Nanobody swaps against a Rhodobacterales adenine DNA glycosylase

The surface this nanobody covers on adenine DNA glycosylase from Rhodobacterales is mostly loop: a long stretch rich in prolines and acidic residues, with smaller contributions from neighboring loops and strands. All structures and binding effects here are model predictions, not experimental findings.

Target sequence: MPKRSAKKPKPTRHGFVYLARDSSGAWLLQRRPDKGLLGGMLGWPTGDWGQTPPVECPPFDAEWATLPGEVRHTFTHFHLILRIMTATCPDGFVPQAGFLVAKRDFRPSDLPTVMRKAYDLARG

Starting nanobody: QVQLVESGGGLVQAGGSLRLSCAASGITLSLYSMGWYRQAPGKERELVAGITRGNRRTYYADSVKGRFTISRDNAKNTVYLQMNSLKPEDTAVYYCAAADYLRQPQTYWGQGTQVTVSS

The predicted pose of the binder on its target:
């Protein structure tokens, strides 16, 4: 009779989350693709979440800074660890993807939990 | 179709040098962050070196810092890894990778090239 397999630990995936705002305080956000994790939801720009360690893939060329701390979040099939990167958008920035949300229109409650955690850490 | 093709691997004596090339097609390399990864037998794949679009930031693993240099030539749509002062522990399959937030949260991978460093 075959034995039950030992329970395997959930894999850990790594990634970055990029929090950028312009001089007026507007935040760069995007809608995630409909298919895939967090499909169709509002969020911060990210790169791929699966390769360890990931290559940095910021949404625009700038002086990106790594914040202390990390987002930790557990999905059904994996644990996620995100490093938080921050920058100021350059003058005259027009996003190639995503959109700027004015400070007065930005509602952190619109974000999925994992993206909300990144915002909470960035605001201190 | 996106394709990354690594070349320049081979057998080299410890202390020697190799230059890896990764030629890209189906993408404009200047729009991508590029990385070199390696995987030795029985080990997990690790990021060895990375370079962001616009060449603003580079990354090197501690084990290769000062010995390896990543660079790109956008006119040739190619990224390079210059590997100097090679050690037997650098023996691995080396993979080129391309990442682009603007298109999709997806990493493209090459097929790999073997580097073997003998004592």
């Amino acid at each position: 009779m075959p034995k039950r397999s030992a329970k395997k630990p959930k894999p850990t995936r790594h990634g970055f989350v990029y929090l950028a705002r312009d001089s007026s305080g507007a935040w760069l956000l995007q809608r995630r693709p409909d298919k895939g994790l967090l499909g169709g939801m509002l969020g911060w720009p990210t790169g791929d979440w699966g390769q360890t360690p990931p290559v940095e893939c910021p949404p625009f060329d700038a002086e990106w800074a790594t914040l202390p701390g990390e987002v930790r979040h557990t999905f059904t099939h994996f644990h996620l660890i995100l490093r938080i990167m921050t920058a100021t958008c350059p003058d005259g920035f027009v996003p190639q993807a995503g959109f700027l949300v004015a400070k007065r229109d930005f509602r952190p409650s619109d974000l999925p939990t994992v993206m909300r955690k990144a915002y909470d850490l960035a605001r201190g | 179709q996106v394709q990354l093709v690594e070349s320049g691997g081979g057998l080299v004596q410890a202390g020697g040098s190799l230059r890896l090339s990764c030629a890209a097609s189906g993408i404009t390399l200047s729009l991508y962050s590029m990385g070199w990864y390696r995987q030795a037998p029985g080990k997990e794949r690790e990021l060895v070196a990375g370079i962001t679009r616009g060449n603003r930031r580079t990354y090197y693993a501690d084990s290769v810092k000062g010995r390896f240099t990543i660079s790109r030539d956008n006119a040739k749509n190619t990224v390079y890894l210059q590997m100097n002062s090679l050690k037997p522990e650098d023996t691995a399959v080396y993979y080129c990778a391309a990442a682009d937030y603007l298109r999709q949260p997806q990493t493209y991978w090459g097929q790999g090239t073997q580097v073997t460093v003998s004592s």

Numbering is sequential along each chain and follows no antibody scheme. At the start, binder S33 in CDR1 and Y37 in the framework hydrogen-bond to the long loop's backbone. CDR2 arginines pair with target E56, D61 and E63, while CDR3 reaches target D48, C57, P59 and Q96. Each mutant is made from, and compared with, the best design so far, called the parent.

N55->G/T58->I/D100->F is predicted to improve binding. Binder positions 55 and 58, in CDR2, make no lasting contact before or after, and position 100, in CDR3, only grazes target C57 either way. Elsewhere, binder R57 gains packing against target M85, and binder R53 loses its hydrogen bond to the target P58 backbone. These contacts do not clearly explain the gain, and no single swap can take the credit. All three carry forward.

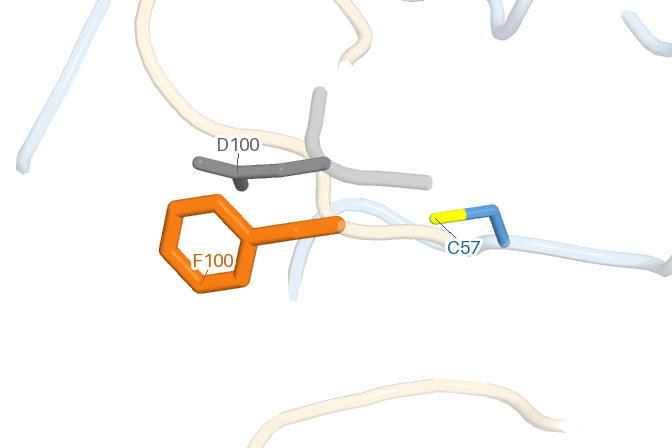
Binder D100->F beside target C57, with the old side chain gray, the new one orange and the target blue. These views use one predicted model apiece and draw its polar contacts as dashes; the text goes by what most predictions agree on, which may be fewer bonds.

S33->T, when placed in the parent, shifts predicted binding sharply for the worse. The CDR1 serine hydrogen-bonds to the backbone of target E56 and rests against target C57. With threonine, the binder cannot be placed reliably on the target. The hydroxyl is still there, so the likely problem is that the added methyl group has no room. S33 stays.

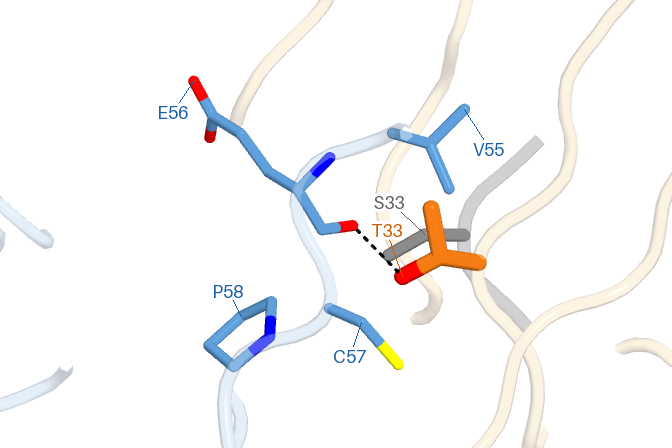
Binder S33->T with target V55, E56, C57 and P58.

With G35->D in place, the binder is predicted to fall far short of the parent. This CDR1 glycine only brushes target V55, and the mutant has no dependable bound arrangement. Aspartate plausibly forces both bulk and charge into a tight space beside a nonpolar residue. The swap is dropped.

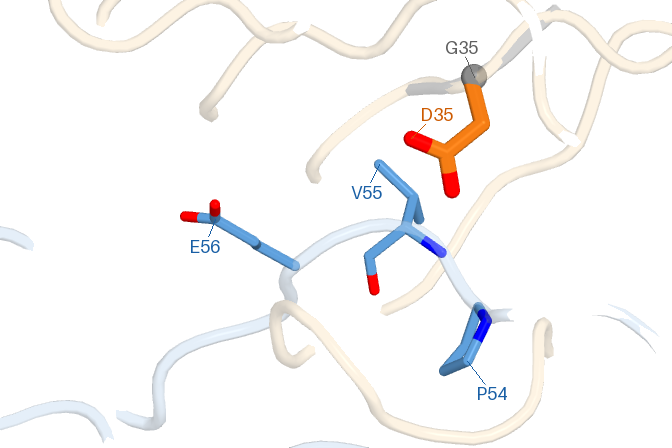
Binder G35->D laid onto the parent's pose, with target P54, V55 and E56.

Modelled binding, given G35->T, drops. Threonine touches target V55 as lightly as glycine does, but binder Y37 trades its hydrogen bond to that residue's backbone for packing against target P53 and V55. Binder Y59 gains contact with target E56, and binder R57 loses a hydrogen bond to target T66. Even a neutral side chain here seems to disturb how the loop sits, and glycine is kept.

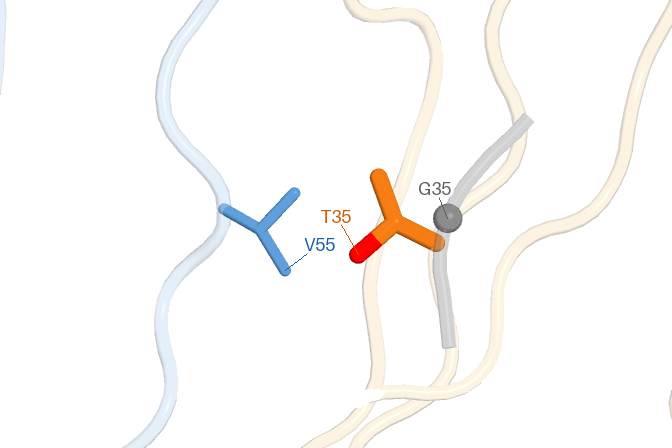
Binder G35->T beside target V55.

The G54->I mutant, set against the parent, is expected to underperform it. The CDR2 glycine hardly meets target D61, whereas isoleucine packs against it and adds a backbone hydrogen bond. Binder L47 and Y101 also gain contacts, with target V55 and Q96 respectively. However, binder R56 loses its salt bridge to target D61 and its packing on A62 and E63. The new bulk may unsettle the CDR2 turn, costing more than the added contacts return. G54 remains.

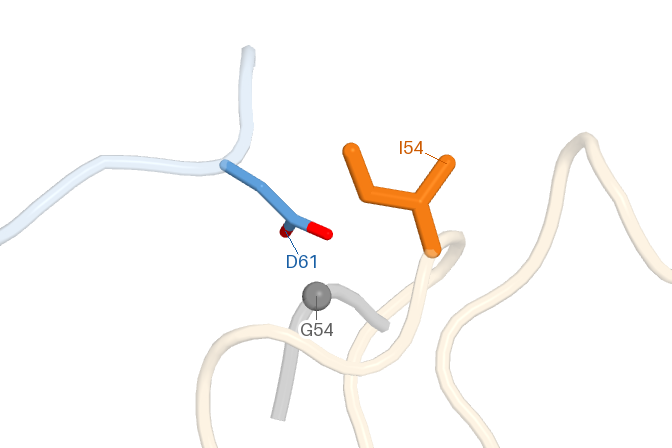
Binder G54->I beside target D61.

F100->S on the binder moves predicted binding up from the parent. Serine, like phenylalanine, only skims target C57, so the differences lie elsewhere. Binder L47 settles against target V55, binder R53 hydrogen-bonds to target Q96, and binder T107 adds a backbone hydrogen bond to target D48. In exchange, binder Y37 loses its bond to the target P53 backbone, and binder R56 and R57 lose packing on target E63 and E56 respectively. A small residue may let CDR3 seat more comfortably. This mutant becomes the parent.

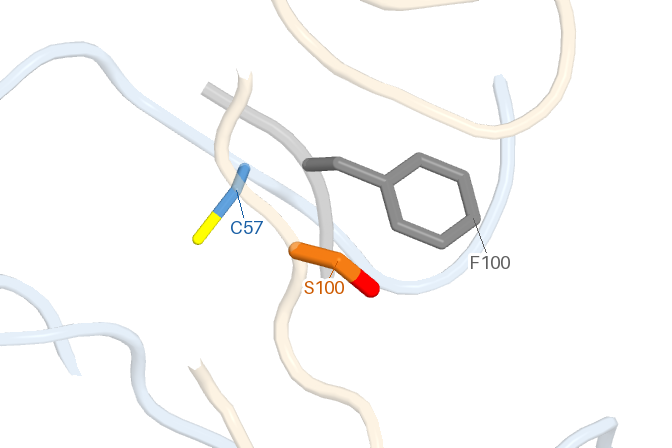
Binder F100->S beside target C57.

R57->Q is predicted to impair binding severely. Glutamine at this CDR2 position still packs against target W64 and hydrogen-bonds to its backbone, but it cannot make arginine's salt bridge with target E56. The bond from binder R53 to target Q96 also goes. Since the other local contacts survive, the positive charge looks like the important feature on this acidic loop. Arginine stays.

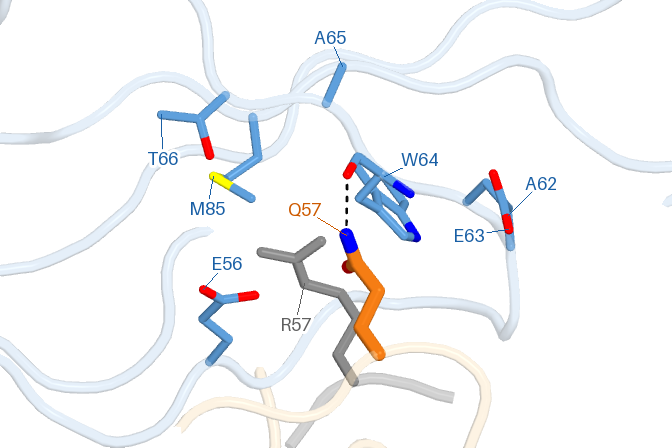
Binder R57->Q with target E56, A62 through T66, and M85.

L102->F, when placed in the parent, shifts computed binding favorably. Leucine in CDR3 lies against target Q96 and A97, while phenylalanine keeps only Q96. Its neighbors gain, though: binder A99 packs against target C57, and binder Y101 hydrogen-bonds to the target Q96 backbone. The flat, rigid ring may help by positioning the rest of CDR3. F102 is carried forward.

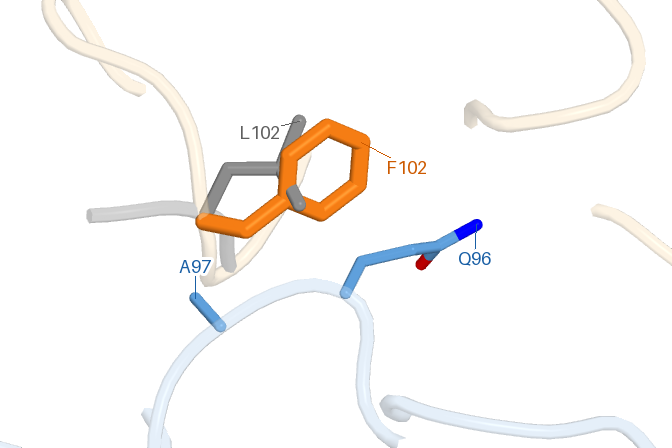
Binder L102->F with target Q96 and A97.

With S100->R in place, the binder is predicted to underperform the parent by a wide margin. Serine sits at the edge of contact with target T46, G47 and C57, and arginine leaves no trustworthy model of the complex. Together with serine's advantage over phenylalanine, this suggests limited space, even for a charge that ought to suit an acidic target. S100 is retained.

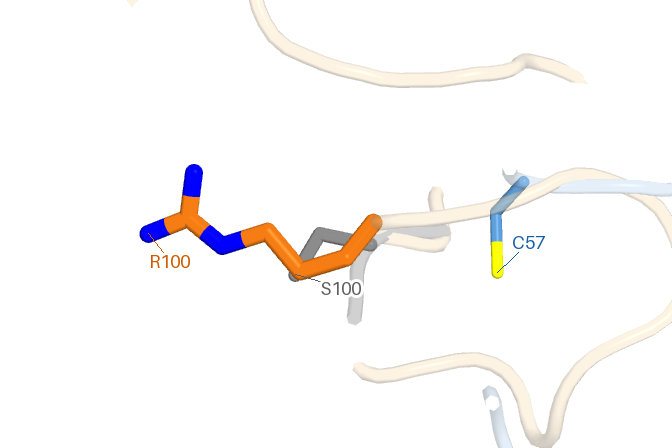
Binder S100->R laid onto the parent's pose, with target C57.

Predicted binding, given Y101->F, drops steeply. The CDR3 tyrosine nestles among target Q30, P45, P59 and A97 and hydrogen-bonds to the backbone of Q96 and A97. Phenylalanine lacks those bonds and lies against target T46, P58 and P59 instead. Binder R53 loses its bond to target Q96, and binder Q106 loses its hold on target T46 and G47, which extra packing by binder Y37 and R57 does not offset. The hydroxyl appears to fix the ring in place, and tyrosine stays.

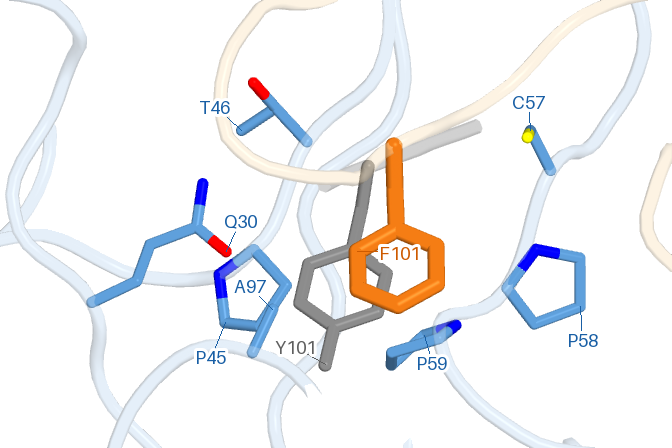
Binder Y101->F with target Q30, P45, T46, C57, P58, P59 and A97.

The set G35->W/Y101->L/T107->K stands far below the parent in predicted binding. No reliable placement emerges. Tryptophan puts a large ring beside target V55, leucine cannot supply tyrosine's side-chain hydrogen bonds, and lysine replaces a CDR3 threonine bonded to target D48. The first two positions are already sensitive to single swaps, so the result says little about lysine. None is kept.

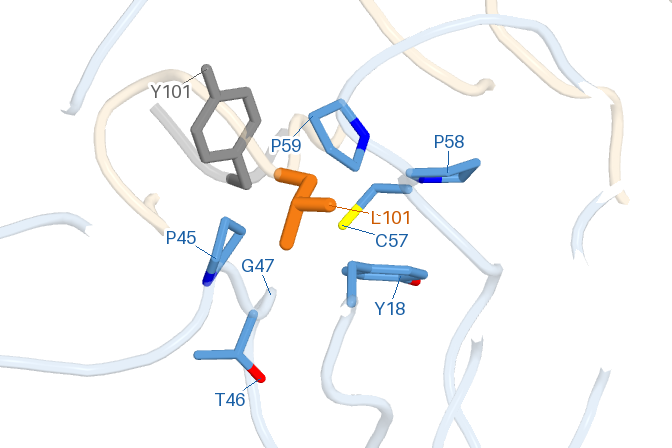
Binder Y101->L laid onto the parent's pose, with target Y18, P45 through G47, and C57 through P59.

G35->Y on the binder sends modelled binding far down from the parent. Glycine's light touch on target V55 gives way to a complex that cannot be modelled with confidence. Acidic, small polar and aromatic replacements all lose here, which points to lack of space as the shared cause. The parent keeps glycine.

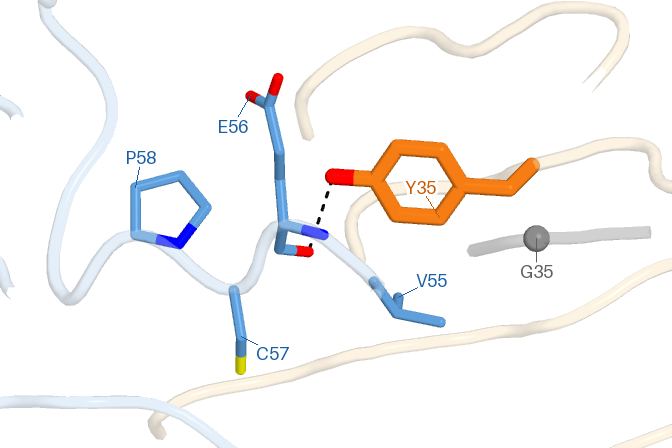
Binder G35->Y with target V55, E56, C57 and P58.

R103->K is expected to make no real difference to binding. Neither side chain at this CDR3 position holds a persistent contact with the target, and the positive charge is conserved. The parent is unchanged.

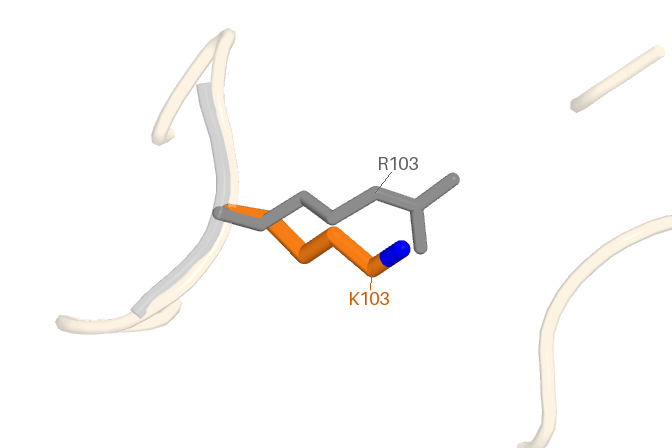
Binder R103->K, with no target residue near enough to draw.

G54->Y/F102->M/T107->I, when placed in the parent, shifts expected binding strongly downward. Tyrosine adds packing against target F60 and D61, but methionine loses touch with target Q96, and isoleucine gives up the hydrogen bonds to target D48. Binder Y101 exchanges packing on target Q30 for a hydrogen bond and loses its bond to the target Q96 backbone. Weaker CDR3 anchoring and crowding in CDR2 are both plausible, and this mutant cannot separate them. It is set aside.

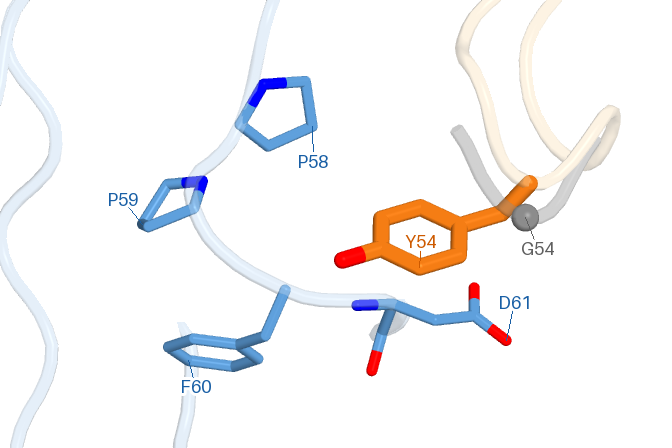
Binder G54->Y with target P58, P59, F60 and D61.

With R56->K in place, the binder roughly matches the parent in predicted binding. Lysine keeps this CDR2 position packed against target D61 and A62, with a backbone hydrogen bond to D61 in place of the salt bridge. Binder T52 also bonds to target D61, and binder R57 gains packing on target W64. This salt bridge thus appears replaceable, but with nothing gained, R56 stays.

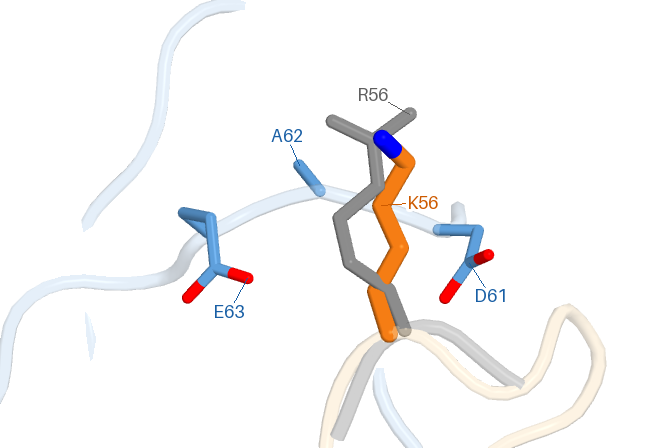
Binder R56->K with target D61, A62 and E63.

Computed binding, given S33->V/Y101->H/F102->L, falls sharply. The mutant finds no convincing position on the target. Valine removes the hydroxyl beside target E56 and branches as threonine does. Histidine probably cannot match tyrosine's reach to the backbone of target Q96 and A97, and leucine undoes an earlier gain. Any of these could contribute, and none carries forward.

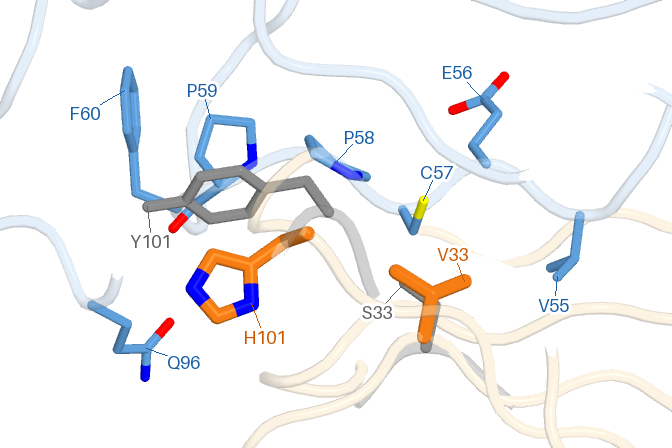
Binder Y101->H and S33->V laid onto the parent's pose, with target V55 through F60 and Q96.

The T52->S mutant, set against the parent, is expected to bind about as well. Removing the methyl group from this CDR2 residue ends its packing against target P58, and binder R56 loses its salt bridge with target D61. Neither contact seems essential. The parent keeps threonine.

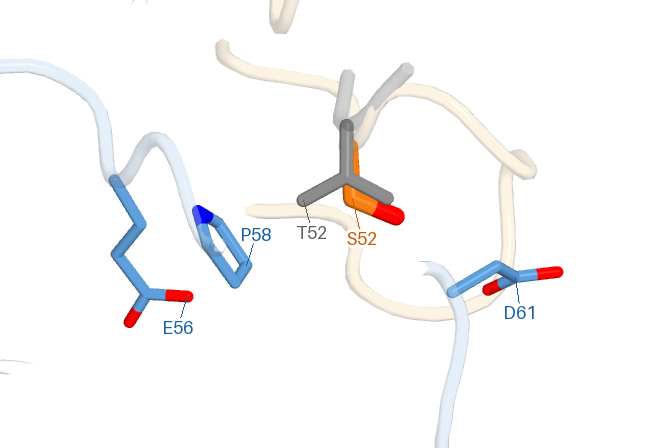
Binder T52->S with target E56, P58 and D61.

G54->W/Y101->D/T107->I on the binder takes predicted binding far below the parent. Tryptophan lies against target P58, F60 and D61, but aspartate abandons tyrosine's network and only grazes target C57, while isoleucine loses the bonds to target D48. The binder shifts on the target, and binder R45 and R53 lose their hydrogen bonds. Losing Y101 likely matters, given the single swap there, although its share is not isolated. The mutant is dropped.

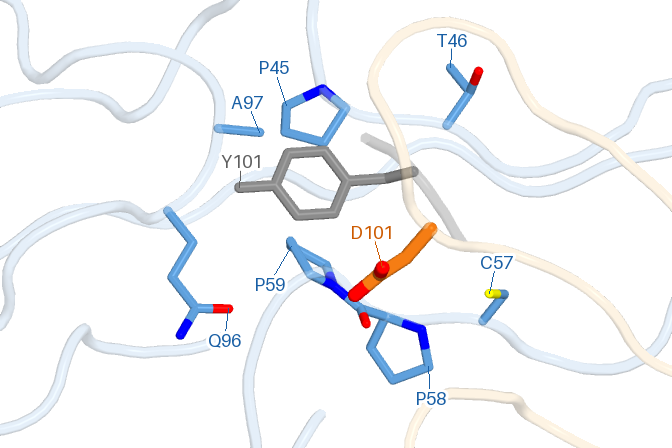
Binder Y101->D with target P45, T46, C57, P58, P59, Q96 and A97.

The best design overall is the parent established by L102->F. It differs from the start by N55->G/T58->I/D100->S/L102->F and is predicted to bind far better, with a confidently modelled interface.

Final nanobody: QVQLVESGGGLVQAGGSLRLSCAASGITLSLYSMGWYRQAPGKERELVAGITRGGRRIYYADSVKGRFTISRDNAKNTVYLQMNSLKPEDTAVYYCAAASYFRQPQTYWGQGTQVTVSS

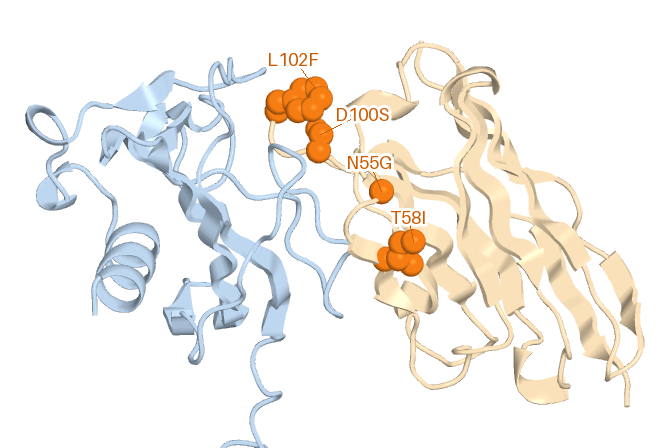
The whole final complex, with the target pale blue, the binder pale orange and the side chains that differ from the start as orange spheres.

The predictions favor a binder that hydrogen-bonds to the target's exposed loop backbone and leaves that loop room to sit. The clearest preferences are serine at binder position 33 for the target E56 backbone, a positively charged arginine at 57 for that glutamate's side chain, and tyrosine at 101, with its ring against prolines and its hydroxyl available to the backbone of target Q96 and A97. A small serine at binder position 100 and an aromatic phenylalanine at 102 appear to support this fit. Binder Y37 and L47 hold target V55, and binder T107 bonds to target D48, though no single swap tests their importance.

Conservative swaps at binder positions 52, 56 and 103 are tolerated without predicted gain. The changes to avoid are replacing glycine at 35 or 54, branching at 33, bulk at 100, and removing the charge at 57 or the hydroxyl at 101.